# Shaping a nanobody against a cupin protein

The target is a cupin type-2 domain-containing protein from Peptidiphaga gingivicola.

Target sequence: MFPRGDRLPEGTFTGAAYLYPLEDNDLLNAGAVTFEPGARNNWHAHPVAQLLVVTAGEALCKEEGKPAVRVRTGESAYTPAGVRHWHGAVPDAEMTHVAVTLKGPDGPVEWGRPVTDEEYAQAAAEAV

Our binder is a 112-residue nanobody, starting as: EVQLVESGGGLVQAGGSLRLSCVASGITKRFYVVAWYRQPPGNERDWVATILFDGIAYADSVKGRFTVSRDNAKNTLYLQMNSLEPEDTATYYCWDFSHKIWGQGTLVTVSS

Modelled complex:
């Protein structure tokens, strides 16, 4: 559906992720992000909401304090402001999602620590 | 045509501070994803910090010592480097993902 785009720099992902930009303005950022199998971003929280729409493959999505869930092609995941979470591809397939991240009055995305292999494996085992 | 120009490098004693600047020209709107890298003499470029979706991530080796900031009105990215160590000696580059360009680099030398 989307071009793969270019490899994102290090710092906020484990494994390889690629960005194809869609929109960046005063209200929101949007991009198609492709994750190689097993790749995922760091724990993070947005100051305002984020919507993910999976356009290819399957995602794992994990909010702090909740079981991980599987999000399939054609499905979406909505993360409210301030909720610490991560997302990425399932272990055995690439995943692409469109991420729409709303901008609010002051405050960047707060990127946290990487998701460990142990945490990722637990999420993959528990997700339905 | 977009260009990135780094400045602010120089010689500094261990424990000292420097602030680097990366000025973009030819930008029609904004940086989308920007990163700082450094290349120690005789070595490969190492990642230092990334601005992604207006959030910032740092390499473990610089956390707590380096701070990135951005002035969108001036199309300028800053790297504030504190508590510098000889291991921080490198040519520092900024990189813009959207235009796939590097700056020319600015040399930082930290003496003991």
């Amino acid at each position: 559906m989307f071009p793969r785009g270019d490899r994102l720099p290090e710092g906020t992902f484990t494994g390889a992720a690629y960005l194809y930009p869609l929109e960046d303005n005063d209200l929101l950022n949007a991009g198609a992000v492709t994750f190689e199998p097993g790749a995922r971003n760091n724990w993070h929280a947005h100051p305002v909401a984020q919507l993910l729409v999976v356009t290819a493959g399957e995602a794992l999505c994990k909010e702090e304090g909740k079981p991980a869930v599987r999000v399939r092609t054609g499905e979406s995941a909505y993360t409210p402001a301030g909720v610490r979470h991560w997302h990425g591809a399932v272990p055995d397939a690439e995943m692409t999602h469109v991420a729409v991240t709303l901008k609010g009055p002051d405050g960047p995305v707060e990127w946290g620590r990487p998701v460990t292999d142990e945490e990722y494996a637990q999420a993959a085992a528990e997700a339905v | 045509e977009v260009q990135l120009v780094e400045s602010g490098g120089g010689l500094v004693q261990a424990g000292g501070s420097l602030r680097l600047s990366c000025v973009a020209s030819g930008i029609t709107k904004r940086f989308y994803v920007v990163a700082w890298y450094r290349q120690p003499p005789g070595n490969e470029r190492d990642w230092v910090a990334t601005i992604l979706f207006d959030g910032i991530a740092y390499a473990d080796s610089v956390k707590g010592r380096f701070t990135v900031s951005r002035d969108n009105a001036k199309n300028t990215l800053y790297l504030q480097m504190n508590s510098l160590e000889p291991e921080d000696t490198a040519t520092y580059y900024c990189w813009d993902f959207s235009h796939k360009i590097w700056g020319q680099g600015t040399l930082v030398t930290v003496s003991s």

The site on the target combines strand residues, including L19, P21, D24, N29 and W111, with loop residues, including D6 through F13, K103 and P108. Numbering runs sequentially along each chain and follows no antibody scheme. All structures and outcomes here are computed predictions, plausible but untested by experiment. Each round makes swaps in the baseline, our best binder so far.

## 1. L52I/S98R

Does L52I/S98R give the target a stronger partner than the starting design? Yes, a stronger one is predicted, and it becomes the baseline.

In CDR2, L52 rests against target T12, F13 and W111, while isoleucine, branching closer to the backbone, meets target L8 and T12. In CDR3, S98 has no lasting contact, and arginine only grazes target D6 and P21. Binder I56 also gains a backbone hydrogen bond with target V109. CDR2 may be better seated, but neither swap can take sole credit.

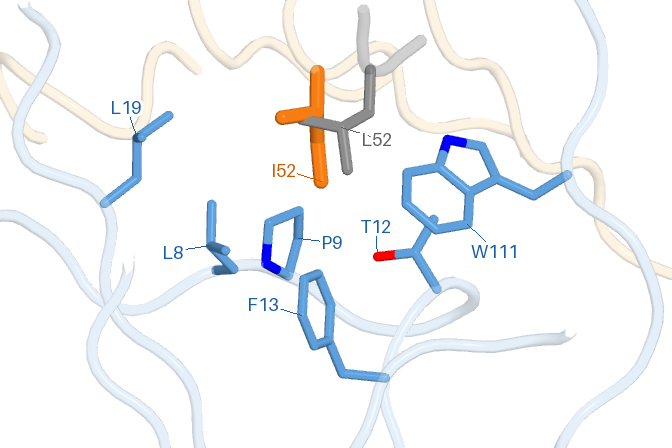
L52I, with the old side chain gray, the new one orange, and target residues including L8, T12, F13 and W111 blue. The close-ups each come from a single predicted structure, whose polar contacts are dashed; the text follows the consensus of the predictions, so the two can differ.

## 2. D54N/I56T/R98T

Does D54N/I56T/R98T gain affinity? No, predicted affinity falls sharply, and the baseline stays.

In CDR2, D54 forms a salt bridge with target K103, and I56 lies against target P108. Asparagine removes the charge, threonine offers less hydrophobic surface, and R98T shortens a CDR3 side chain. The variant cannot be placed reliably on the target, so these remain only possible causes.

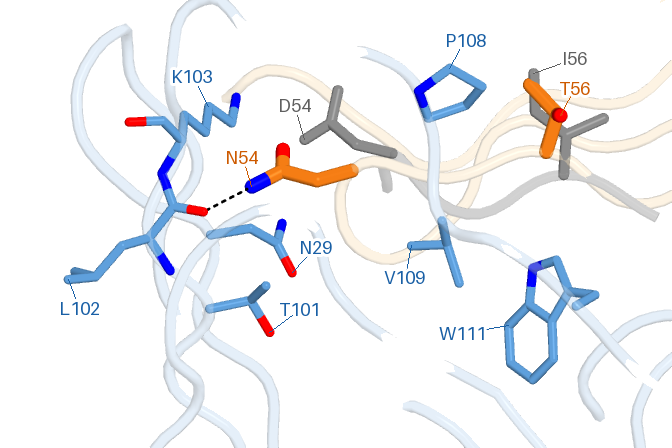
D54N and I56T near target N29, K103, P108, V109 and W111.

## 3. R30L

Is R30L a help, a hindrance, or neither? A help to predicted binding, and we carry it forward.

In CDR1, R30 hydrogen-bonds to the backbone of target N25 and pairs with target D26, but also approaches the target's positive K103. Leucine makes no persistent contact. Instead, binder K29 gains a salt bridge with target D24, although it too comes near K103. The benefit may lie in how the surrounding loop settles.

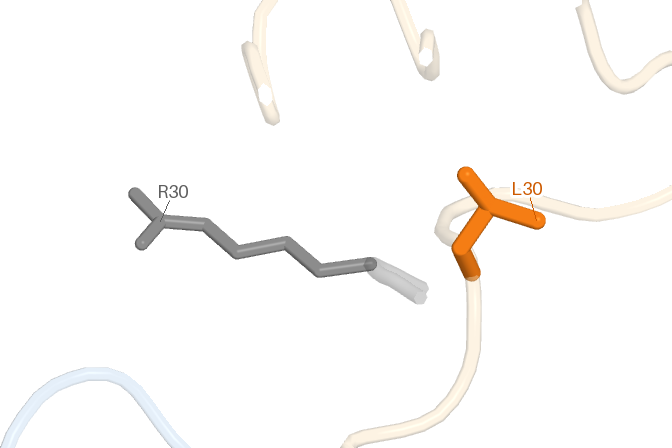
R30L, with the old binder laid onto the new pose and no target residue close enough to draw.

## 4. I52N/F97H

Would I52N/F97H make a stronger partner? No, a weaker one is expected, so we keep neither swap.

Binder I52 gives up packing with target L8, T12 and F13 for an asparagine hydrogen bond to target W111. In CDR3, histidine retains F97's contacts with target D6, L8 and L19 and adds a hydrogen bond to the D6 backbone. Burying polar groups means stripping away their water, a cost the new bonds may not repay.

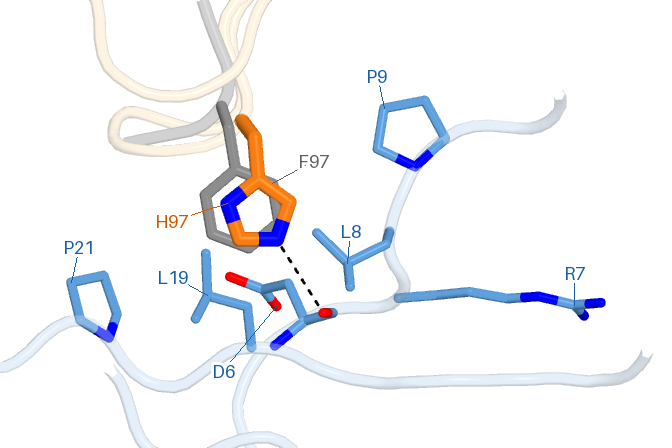
F97H among target D6, L8, L19 and their neighbors.

## 5. L30K

Is L30K a gain-of-affinity swap? No, it reduces computed affinity, and leucine stays.

Where leucine has no regular partner, lysine reaches target D24, but without forming a salt bridge. Meanwhile, binder K29 loses its own bridge to D24, and binder F31 leaves target P21. In this setting, the added lysine seems to disturb more than it supplies.

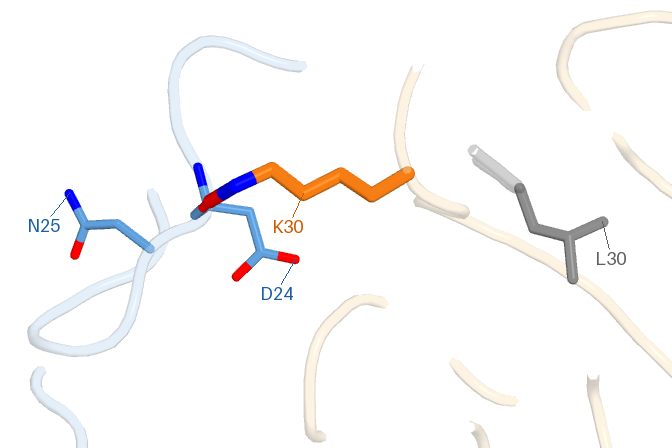
L30K near target D24 and N25, with the old binder laid onto the new pose.

## 6. Y32S/F53T

What is your verdict on Y32S/F53T? A major hindrance to modelled binding, so the baseline stands.

Y32 in CDR1 covers target L19, D24 and N29 and hydrogen-bonds to the backbone of target A30. Serine instead hydrogen-bonds to D24 and N29. In CDR2, F53 touches target L19, whereas threonine touches target N29. Small polar groups apparently cannot replace the broad aromatic surfaces, though we cannot divide the loss between the swaps.

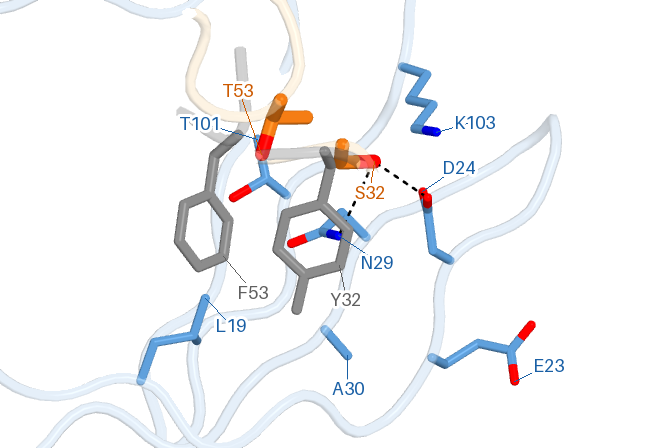
Y32S and F53T beside target L19, D24, N29 and A30.

## 7. K29Y/F31R

Does the target find a stronger partner in K29Y/F31R? No, the prediction is a weaker one, and both CDR1 swaps are dropped.

Tyrosine forfeits K29's salt bridge with target D24 and finds no stable replacement. Arginine trades F31's hydrophobic contacts with target L19 and P21 for a contact with D24. Binder Y32 also loses packing and its hydrogen bond, suggesting that the disturbance spreads along the loop.

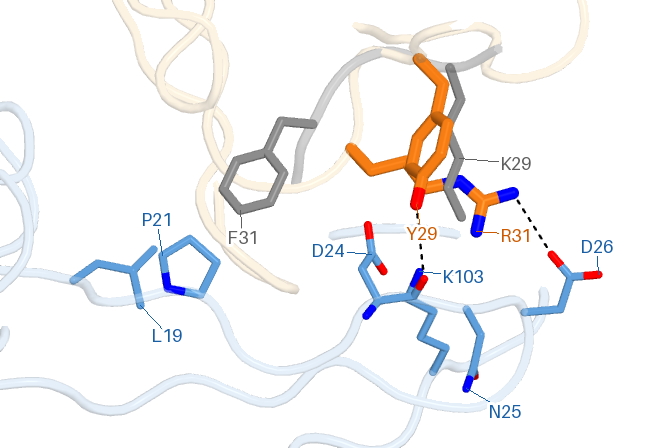
K29Y and F31R near target L19, P21, D24 and K103.

## 8. F97G/K100E

Does affinity rise with F97G/K100E? Yes, predicted affinity improves, giving us a new baseline.

Glycine surrenders F97's packing against target D6, L8 and L19, but its backbone hydrogen-bonds to that of target R7. The charge reversal at binder position 100 moves its salt bridge from target D6 to R7. The whole pose shifts: binder V33 gains target D6 and L19, while binder K29 loses its bridge. Removing the ring may let CDR3 settle differently, although the swaps are not tested separately.

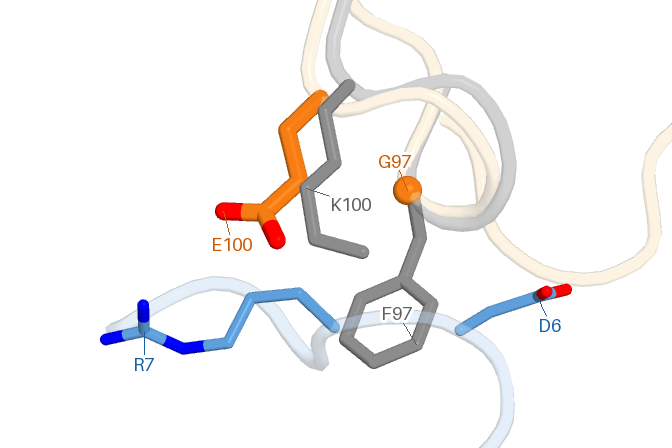
F97G and K100E beside target D6 and R7, with the old binder laid onto the new pose.

## 9. F53W

Does F53W help binding, hinder it, or do neither? It is a predicted hindrance, so phenylalanine remains.

Binder F53 now nestles among target L19, P21, D24, N29 and A30. Tryptophan keeps them all, reaches target G31 and hydrogen-bonds to D24. These contacts do not explain the loss, though the larger ring may fit less comfortably.

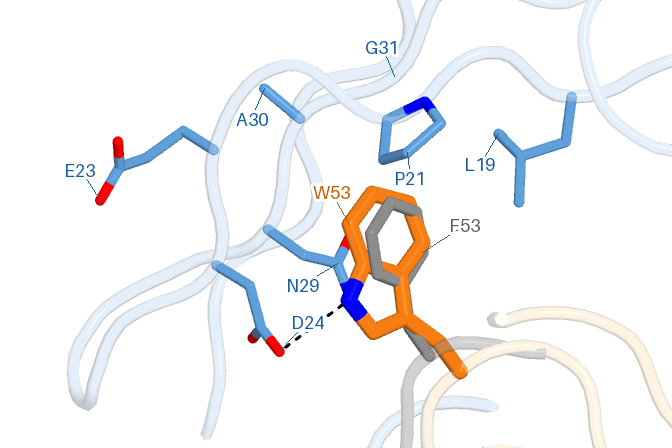
F53W among target L19, P21, D24, N29, A30 and G31.

## 10. I52L/H99S

Is I52L/H99S a stronger partner than the baseline? No, it is modelled as weaker, and we set it aside.

Either side chain at binder position 52 meets target L8, and neither at CDR3 position 99 engages the target consistently. The contacts leave this result unexplained.

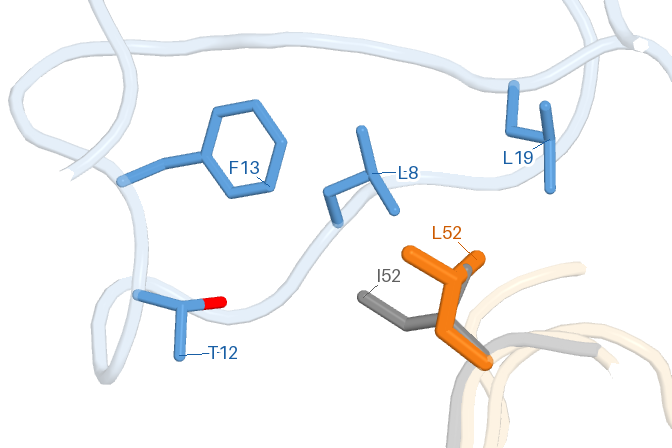
I52L near target L8, T12, F13 and L19.

## 11. F53A/R98K

Is there affinity to gain from F53A/R98K? No, computed affinity drops steeply, and the baseline holds.

Alanine's methyl group only brushes target D24 and N29, leaving most of F53's patch uncovered. Binder R98 by now forms a salt bridge with target D6, and lysine keeps the contact without the bridge. Both losses plausibly contribute.

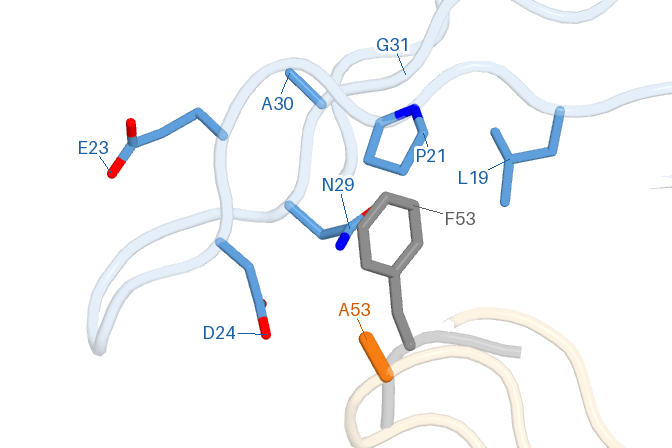
F53A facing target L19, P21, D24, N29 and A30.

## 12. L30K/F31L/I56T

How would you judge L30K/F31L/I56T: help, hindrance, or neither? A help to expected binding, and all three swaps enter the baseline.

Unlike leucine, binder K30 forms a salt bridge with target D24. Binder position 31 has no sustained contact before or after, position 56 still skims target W111, and binder E100 loses its bridge to target R7.

Recall that L30K alone lowers predicted affinity in round 5, where it costs binder K29 its bridge. That bridge has been absent since round 8, so lysine may now fill a vacancy, though its companion swaps could also matter.

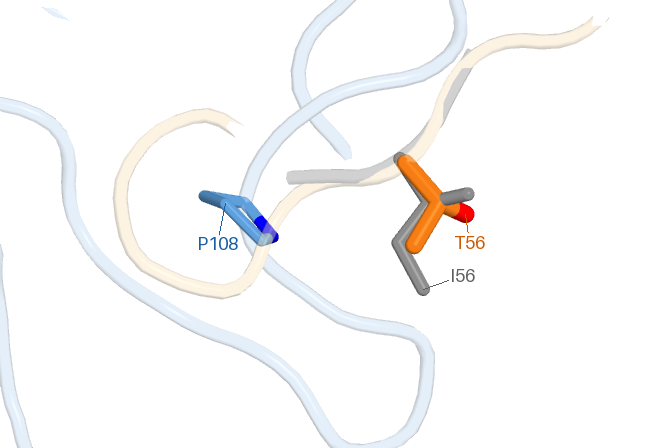
I56T beside target P108.

## 13. I52L/G97Y/E100K

Will I52L/G97Y/E100K give the target a stronger partner? No, a far weaker one is predicted, and nothing carries forward.

In the baseline, I52 touches target L8, while G97 and E100 engage target R7. No dependable pose emerges for the variant. We can only suspect that tyrosine crowds the close backbone approach and that lysine repels R7.

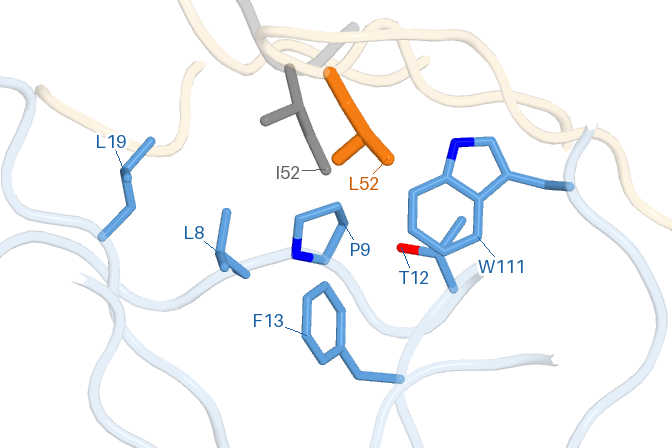
I52L with target L8, P9, T12, F13, L19 and W111.

## 14. Y32D/A35L

Does Y32D/A35L improve affinity? No, modelled affinity is greatly reduced, so we retain the baseline.

In CDR1, Y32 lies against target P21 and D24, and A35 just reaches target P9. Aspartate could repel D24, and leucine could overfill a small space. The variant's placement is too uncertain to confirm either idea.

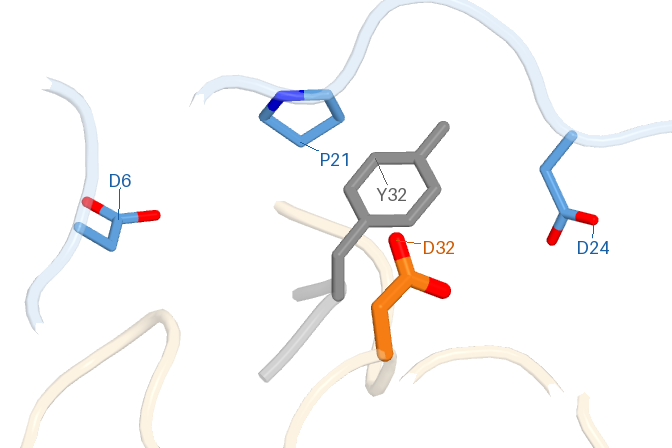
Y32D near target D6, P21 and D24.

## 15. A35I/R98K

And your verdict on A35I/R98K? A large hindrance to predicted binding, and neither swap stays.

Isoleucine contacts target P9 more fully than alanine does, but binder V33 loses P9, and packing also lapses between binder Y37 and target E10, and binder D54 and target P108. Lysine again lacks R98's bridge to target D6. Added bulk may displace neighbors while that attraction weakens.

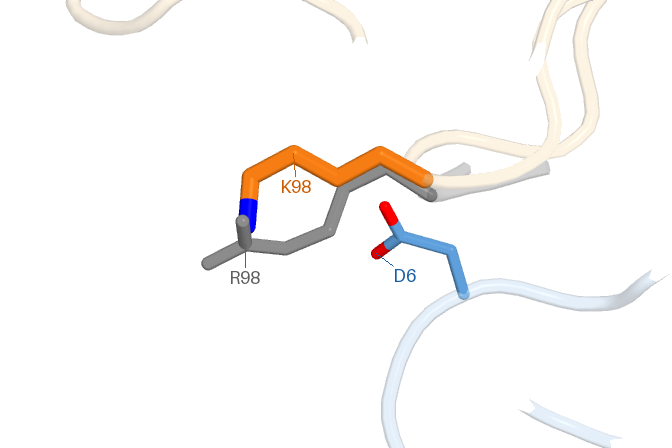
R98K beside target D6.

## 16. I52M/W95V

Does I52M/W95V make the nanobody a stronger partner? No, it is computed to be much weaker, leaving the baseline unchanged.

W95 in CDR3 spreads across target R7 and P9, a span that valine is probably too small to cover. Methionine replaces the branched I52, beside target L8, with a more flexible chain. Without a trustworthy pose, the cause remains open.

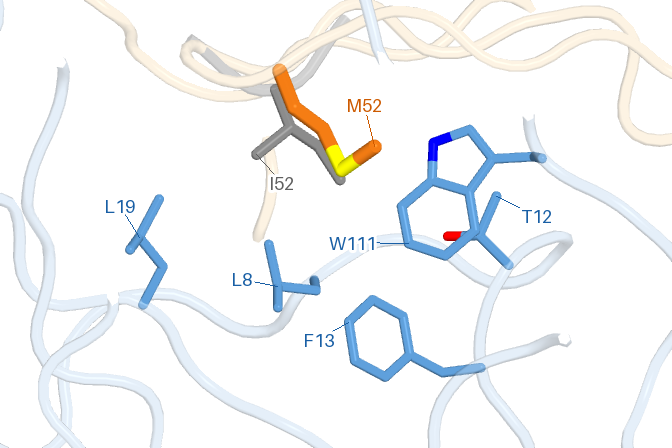
I52M near target L8, T12, F13, L19 and W111.

## What the target wants

The best design overall comes from round 12 and carries R30K/F31L/L52I/I56T/F97G/S98R/K100E relative to the start. It is predicted to bind far better, with a confidently modelled interface.

Final sequence: EVQLVESGGGLVQAGGSLRLSCVASGITKKLYVVAWYRQPPGNERDWVATIIFDGTAYADSVKGRFTVSRDNAKNTLYLQMNSLEPEDTATYYCWDGRHEIWGQGTLVTVSS

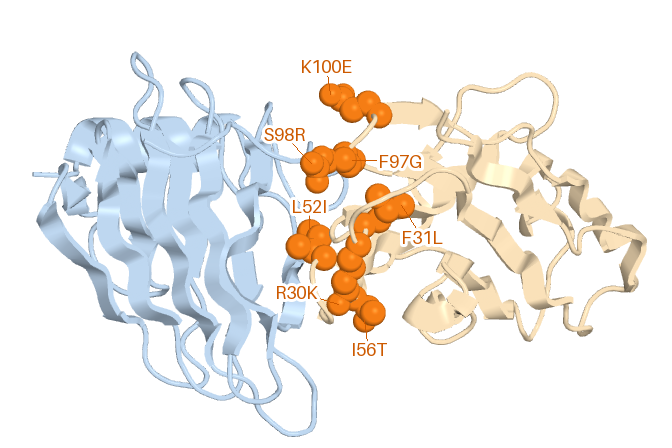
The whole final complex, with the target pale blue, the binder pale orange, and side chains that differ from the start as orange spheres.

The predictions favor aromatic cover over the target's strands: binder Y32 on P21 and D24, and binder F53 on the wider patch around L19 and N29. Along the target's loop from D6 to G11, they favor compact hydrophobic side chains at binder V33 and I52, supported by T50, W95 and framework residues Y37 and W47. Glycine at binder position 97 appears to suit a backbone hydrogen bond with target R7, with binder E100 alongside.

Around this packing, the favored design matches charges, pairing binder K30, D54 and R98 with target D24, K103 and D6, respectively. The value of K30 seems to depend on its neighbors and the pose.

The predictions discourage shrinking the binder's aromatics at 32, 53 and 95, replacing I52 or R98, and adding bulk at 35 or 97. Those warnings rest on combined swaps, so each is tentative. Tryptophan at 53 is disfavored on its own, a reminder that extra contacts need not mean stronger predicted binding.